Nanobody variants against a Paenibacillus ubiquitin-like domain-containing protein

The target is a ubiquitin-like domain-containing protein from an unclassified Paenibacillus, and the sequence used may be just one domain of it: MQSAIITFIINSGQTETVQDLEISLGITLKQLLVLLQTAYLLPEQHQFKCEFSATGEEWNSLEDGEMLSNVIFGDGSLIRIILI

The binder is a nanobody (VHH) that starts as: QVQLQESGGGLVQPGGSLRLSCAASGSSLSSYVAGWYRQAPGKQREPVAISFLRGSAHYAEPVKGRFTISRDNAQNKVYLQMNSLKPEDTAVYYCWLFDYETLEESWGQGTQVTVSS

This is the structural model for those sequences.
Amino acid sequence: MQSAIITFIINSGQTETVQDLEISLGITLKQLLVLLQTAYLLPEQHQFKCEFSATGEEWNSLEDGEMLSNVIFGDGSLIRIILI
Amino acid sequence: QVQLQESGGGLVQPGGSLRLSCAASGSSLSSYVAGWYRQAPGKQREPVAISFLRGSAHYAEPVKGRFTISRDNAQNKVYLQMNSLKPEDTAVYYCWLFDYETLEESWGQGTQVTVSS
């Protein structure tokens, strides 16, 4: 099982939380969002805008169907989740 | 079909410690997110500690520094070490697994923890 430590930045408009989690890269973004909602790290009844960055300086959109292994290749990548 | 059995609950005085154990059968724990949830009377079930793959963990704020989740993949068990227990920790504690492939949750039947003088 390929995995990486990813820094999650979760922004609700009023608060921002930052947390490092080791996540399987063999899942899609949609599956990741379900996991985070099930673990109560994301609310279940929101829409999300998701972006990823290798360094935190340049951000690109991340779509529900994207396999994480296609865009994340090792520890230290970031995923930003904005509650809409 | 993963089956979960909790143990280690009981009555303890404030400041005491307990170690909860969850035995899994039917599948290996190494491919699951594992965790402990709790539910006090009249309240919603809430996460306590969640062990992500290979050593990353998330703790609820009220238990940070007091509780430690750990795994023994060889024995197919998940543990929750609970130190410095307080009356507000009184609840039924549930073992929980999340399967990355199927997106299915599995729950144990729960073990009662009561912190009272």

Residues are numbered sequentially along each chain, without an antibody scheme. All structures and binding effects here are computed predictions, not experimental findings.

The site on the target combines helical residues (Q31, V34, L35, Q37, T38, A39), strand residues (S3, Q19 to E22, S24) and loop residues (M1, Q2, I27, Y40, L41, E44). At the start, the binder's CDR2 lies mainly along the strand, CDR3 covers the helix, and the framework meets target Y40. Each variant is built on and compared with the parent, the best design so far.

E105->L, in CDR3, is predicted to strengthen binding. Both side chains rest against target T38, and leucine may suit that spot because it covers the threonine without bringing a negative charge. Elsewhere, binder R45 gains packing and a hydrogen bond with target Y40, binder Y37 loses its hydrogen bond to the target T38 backbone, and binder F52 trades target I23 and L35 for E22. This variant becomes the parent.

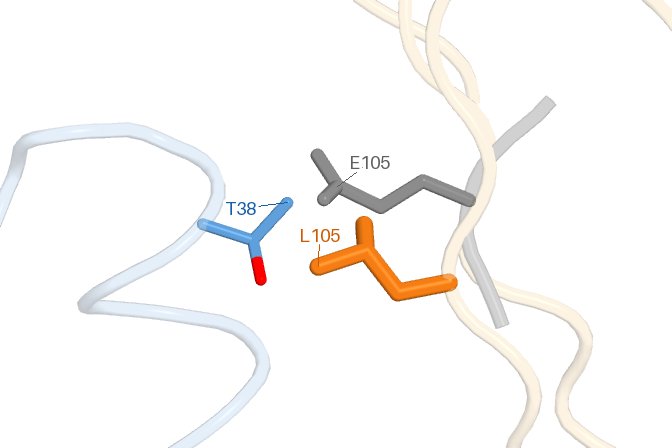
E105->L beside target T38, with the old side chain in gray, the new one in orange and target residues in blue. Only one of the repeated predictions is pictured each time, with dashes for its possible hydrogen bonds; the description keeps to bonds found in a majority of the models.

F98->Q, in CDR3, gives a large predicted loss. The parent's phenylalanine lies against target L35, while the variant cannot be placed on the target with confidence. A polar amide is probably a poor substitute for a ring covering a hydrophobic part of the helix.

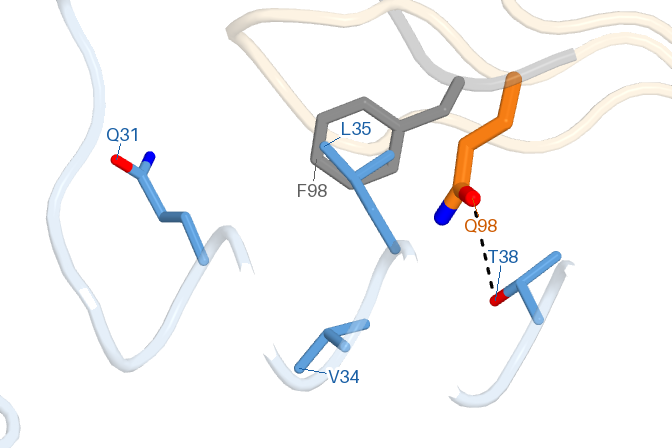
F98->Q with target Q31, V34, L35 and T38.

L53->F in CDR2, combined with F98->Q, is predicted to destabilize the complex greatly. In the parent these positions touch target M1 and L35, respectively, and the variant has no reliable bound arrangement. F98->Q alone already gives a large loss, so little can be learned here about position 53.

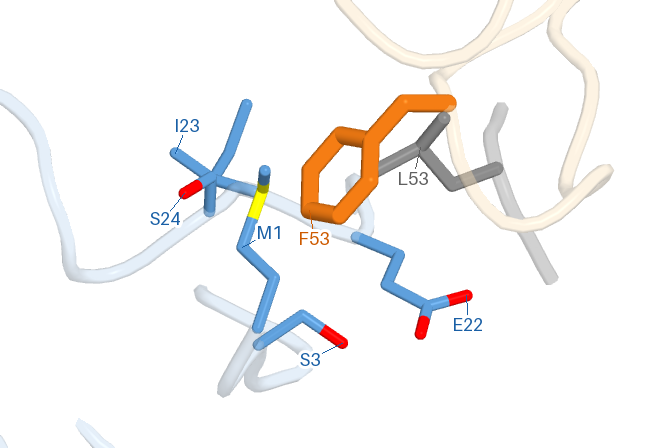
L53->F with target M1, S3, E22, I23 and S24.

L53->F by itself is predicted to weaken binding. Leucine touches target M1, but phenylalanine finds no consistent partner. The larger, stiffer ring may fit poorly beside the target's N-terminus in this parent.

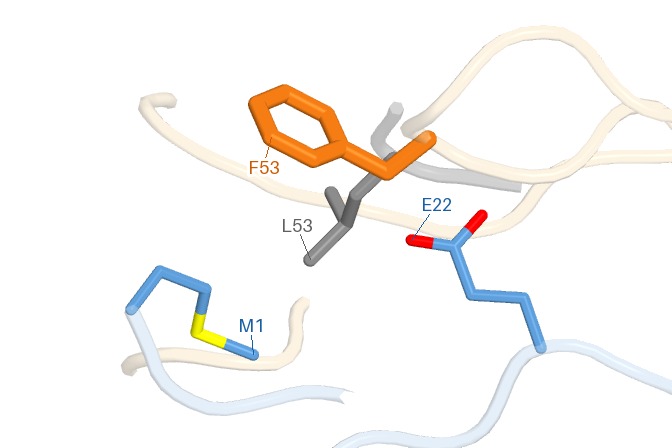
L53->F near target M1 and E22.

F52->Y, in CDR2, brings a large predicted loss. Phenylalanine sits against L21 and E22 of the target strand, and with tyrosine the binder's placement becomes uncertain. The only addition is a hydroxyl, which may lack room or be buried without a hydrogen-bond partner.

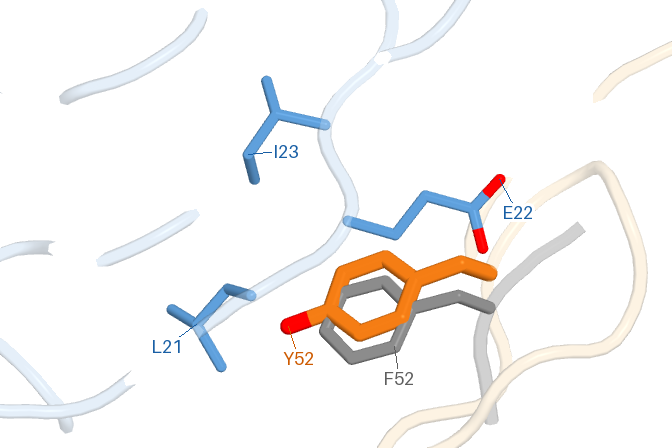
F52->Y with target L21, E22 and I23.

Y100->V, in CDR3, is predicted to weaken binding sharply. Tyrosine spans target M1, S24, I27 and L35, linking the N-terminus, strand and helix. No dependable complex emerges with valine, whose short, branched side chain probably cannot fill that space.

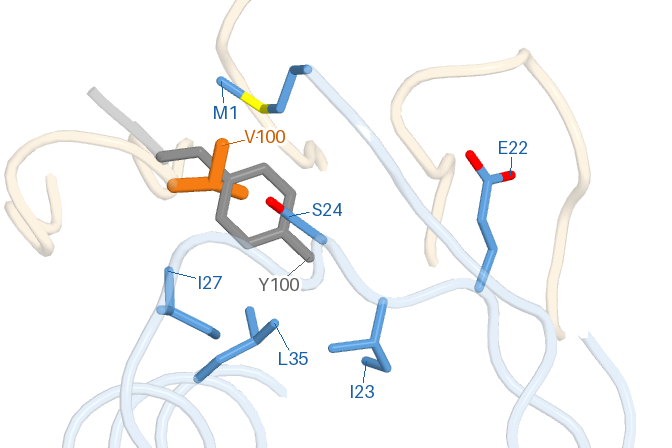
Y100->V laid onto the parent's pose, with target M1, S24, I27 and L35.

E101->I, in CDR3, gives a predicted loss. Either side chain only grazes target M1, and binder H58 gains a contact with target L41. These contacts do not explain the result.

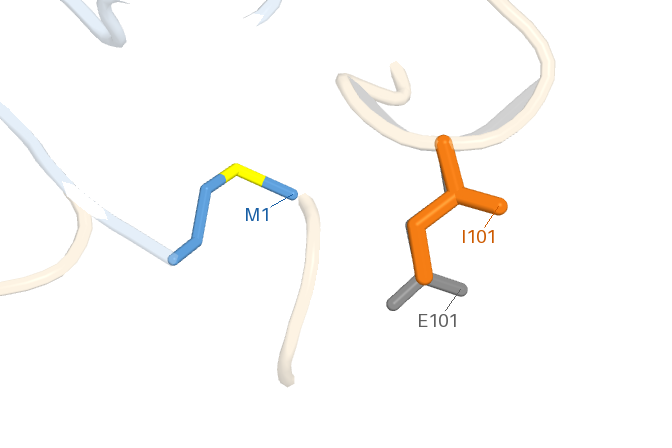
E101->I near target M1.

Together, L53->F and Y100->V are predicted to destabilize the complex greatly. Both parent residues touch target M1, with the tyrosine also reaching S24, I27 and L35, and the variant settles into no trustworthy position. Each change is unfavorable alone on this parent, and neither appears to compensate for the other.

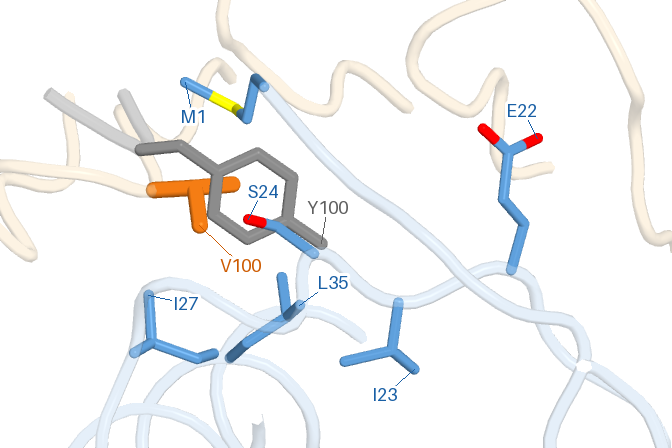
Y100->V from the paired variant, laid onto the parent's pose near target M1, S24, I27 and L35.

Y100->H produces a large predicted loss. The tyrosine's contacts with target M1, S24, I27 and L35 give way to an uncertain binding mode. Histidine keeps an aromatic ring, but it may be too small and polar for this mostly hydrophobic patch.

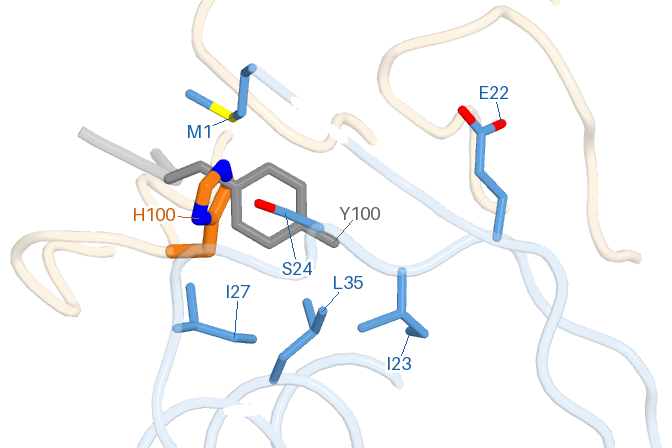
Y100->H with target M1, S24, I27 and L35.

L105->R is predicted to stabilize the complex. Where leucine only rests on target T38, arginine lies against V34, hydrogen-bonds to T38 and forms a salt bridge with E44. Its long stem and positive tip seem well matched to a helix surface with an acidic neighbor, which could also explain why removing glutamate helped earlier. Binder F98 gains contact with target V34 and T38, and binder S56 with target E22. Meanwhile binder L53 leaves target M1, and binder R54 loses its packing and backbone hydrogen bond with target E22. The R105 variant is now the parent.

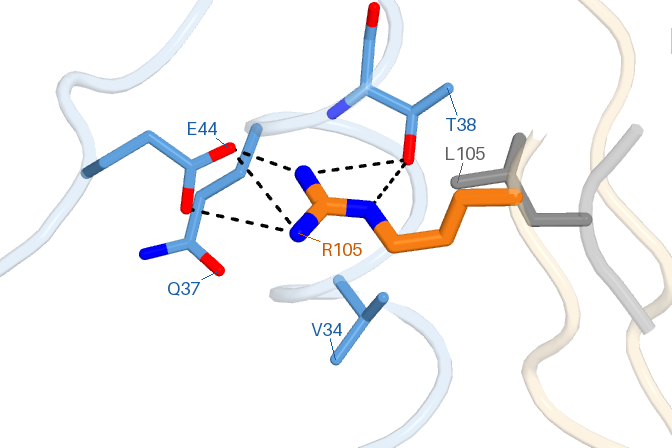
L105->R with target V34, Q37, T38 and E44.

W96->Y, in CDR3, is predicted to weaken binding greatly. Tryptophan covers L35, T38 and A39 on the target helix, and the tyrosine variant cannot be positioned reliably. The broad indole probably supplies a surface that a single ring cannot match.

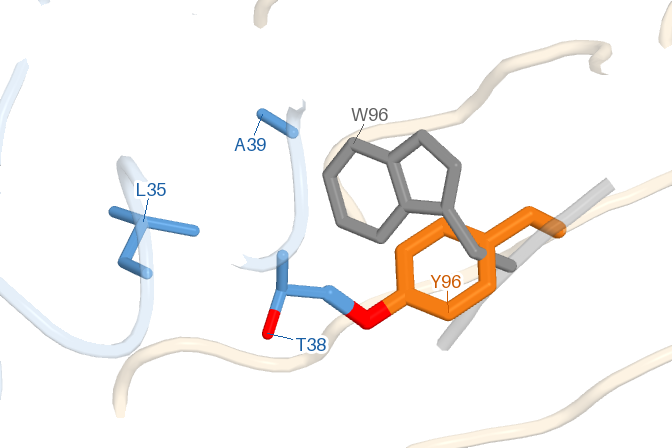
W96->Y with target L35, T38 and A39.

L53->F, paired with L103->F in CDR3, gives a predicted gain. Binder L53 has no lasting contact in this parent, whereas F53 reaches target M1. Binder F103 keeps the leucine's contact with target Q31 and extends to I27. Binder Y100 gains target M1 but loses a backbone hydrogen bond with Q31, and binder R105 now lies against target T38. Binder I50 and F98 lose contact with target A39 and T38, respectively. The new rings may cover the hydrophobic surface around target M1 and I27 more fully, although this variant cannot assign the gain to either one. Both changes pass into the parent.

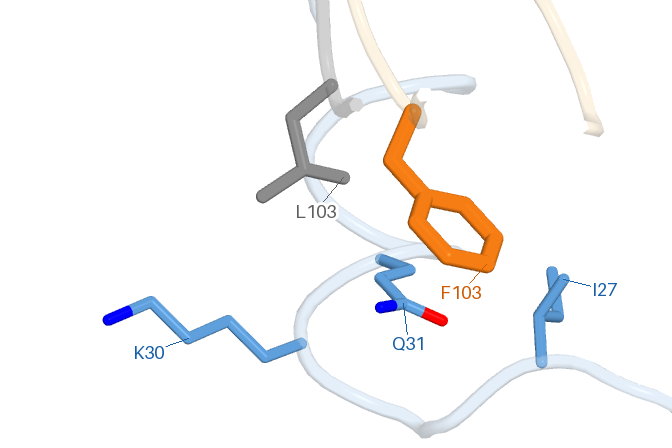
L103->F with target I27, K30 and Q31.

On this parent, Y100->V is predicted to weaken binding. Tyrosine touches target M1, S24 and I27, while valine retains only M1, consistent with its shorter reach. The loss is milder than before, perhaps because the changes adopted since then help hold the binder in place.

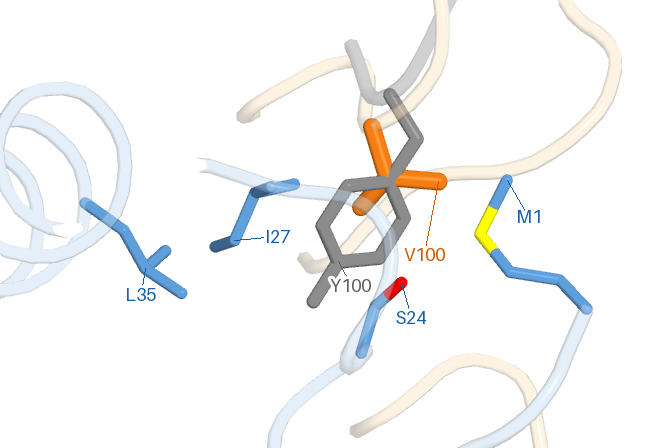
Y100->V with target M1, S24, I27 and L35.

F98->Q on the same parent gives a large predicted loss. The ring now lies across target Q31, V34 and L35, and glutamine leaves the complex without a well-defined arrangement. Seeing this on two different parents supports a need for hydrophobic cover on the helix.

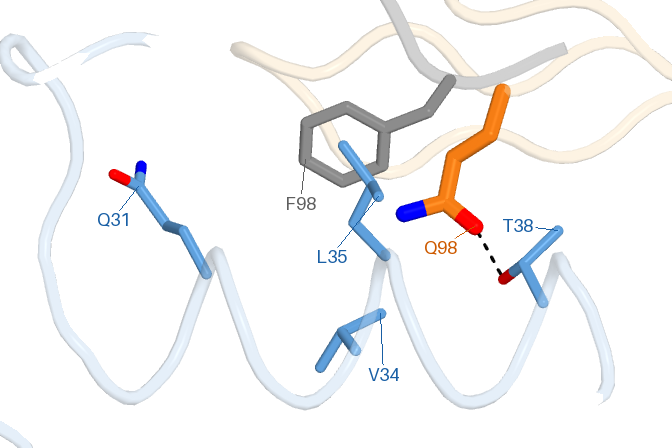
F98->Q beside target Q31, V34, L35 and T38.

Y100->V with the reversion F103->L is predicted to destabilize the complex greatly. Valine keeps target I27 and makes a backbone hydrogen bond with Q31, but lacks the tyrosine's contacts with M1 and S24. Leucine keeps target Q31 and gives up I27, while binder F98 regains target T38. The loss exceeds that of Y100->V alone, which suggests that binder F103 contributes, at least when position 100 is small.

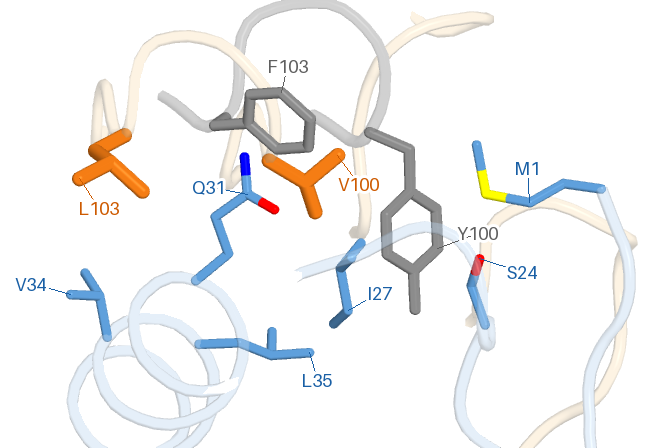
Y100->V and F103->L with target M1, S24, I27, Q31, V34 and L35.

W96->H with R105->M brings a large predicted loss. In the parent, tryptophan covers target L35, T38 and A39, and arginine touches T38 and pairs with E44. The variant has no convincing placement. Histidine offers less surface and methionine cannot form a salt bridge, so either change or both could be responsible.

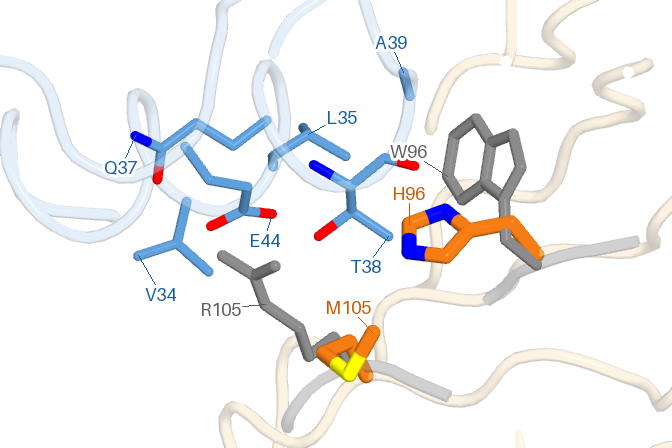
W96->H and R105->M laid onto the parent's pose, with target L35, T38, A39 and E44.

R105->E is predicted to weaken binding sharply. Arginine's contact with target T38 and salt bridge to E44 give way to a complex that cannot be modelled confidently. Repulsion from target E44 is a plausible cause, and it fits the order of the single changes here: arginine over leucine over glutamate.

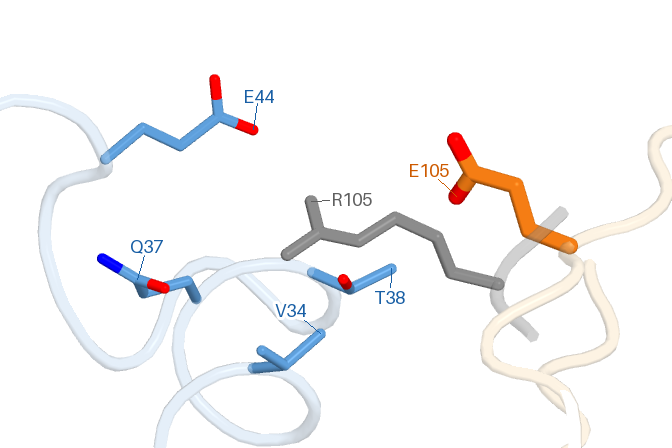
R105->E with target V34, Q37, T38 and E44.

The best design carries L53->F, L103->F and E105->R, the arginine having arrived by way of leucine. It shows a large predicted gain over the start, with moderate confidence in the modelled interface. Its sequence is: QVQLQESGGGLVQPGGSLRLSCAASGSSLSSYVAGWYRQAPGKQREPVAISFFRGSAHYAEPVKGRFTISRDNAQNKVYLQMNSLKPEDTAVYYCWLFDYETFERSWGQGTQVTVSS

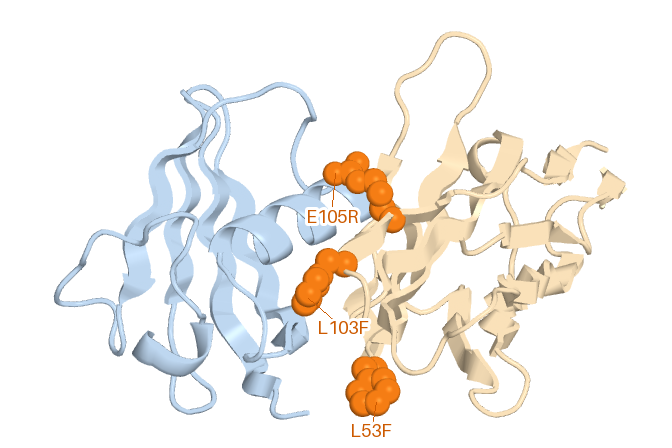
The whole final complex, with the target in pale blue, the binder in pale orange and side chains that differ from the start as orange spheres.

Against this target, the predictions favor broad aromatic cover from CDR3. Binder W96 lies over target L35, T38 and A39, binder F98 over target Q31, V34 and L35, and binder Y100 across target M1, S24 and I27. They also favor a long, positive side chain at binder position 105, within reach of target E44, and phenylalanine at binder position 52 against target L21 and E22. Binder F53 and F103 are favored as a pair near target M1 and I27, though F53 alone is a predicted loss on an earlier parent. Hydrogen bonds from binder R45, R54, S56 and H58 to target Y40, M1, E22 and Q19, respectively, surround this core, but no variant tests those binder positions.

In the binder, the predictions argue against smaller or more polar side chains at 96, 98 and 100, an added hydroxyl at 52, isoleucine at 101 and a negative charge at 105.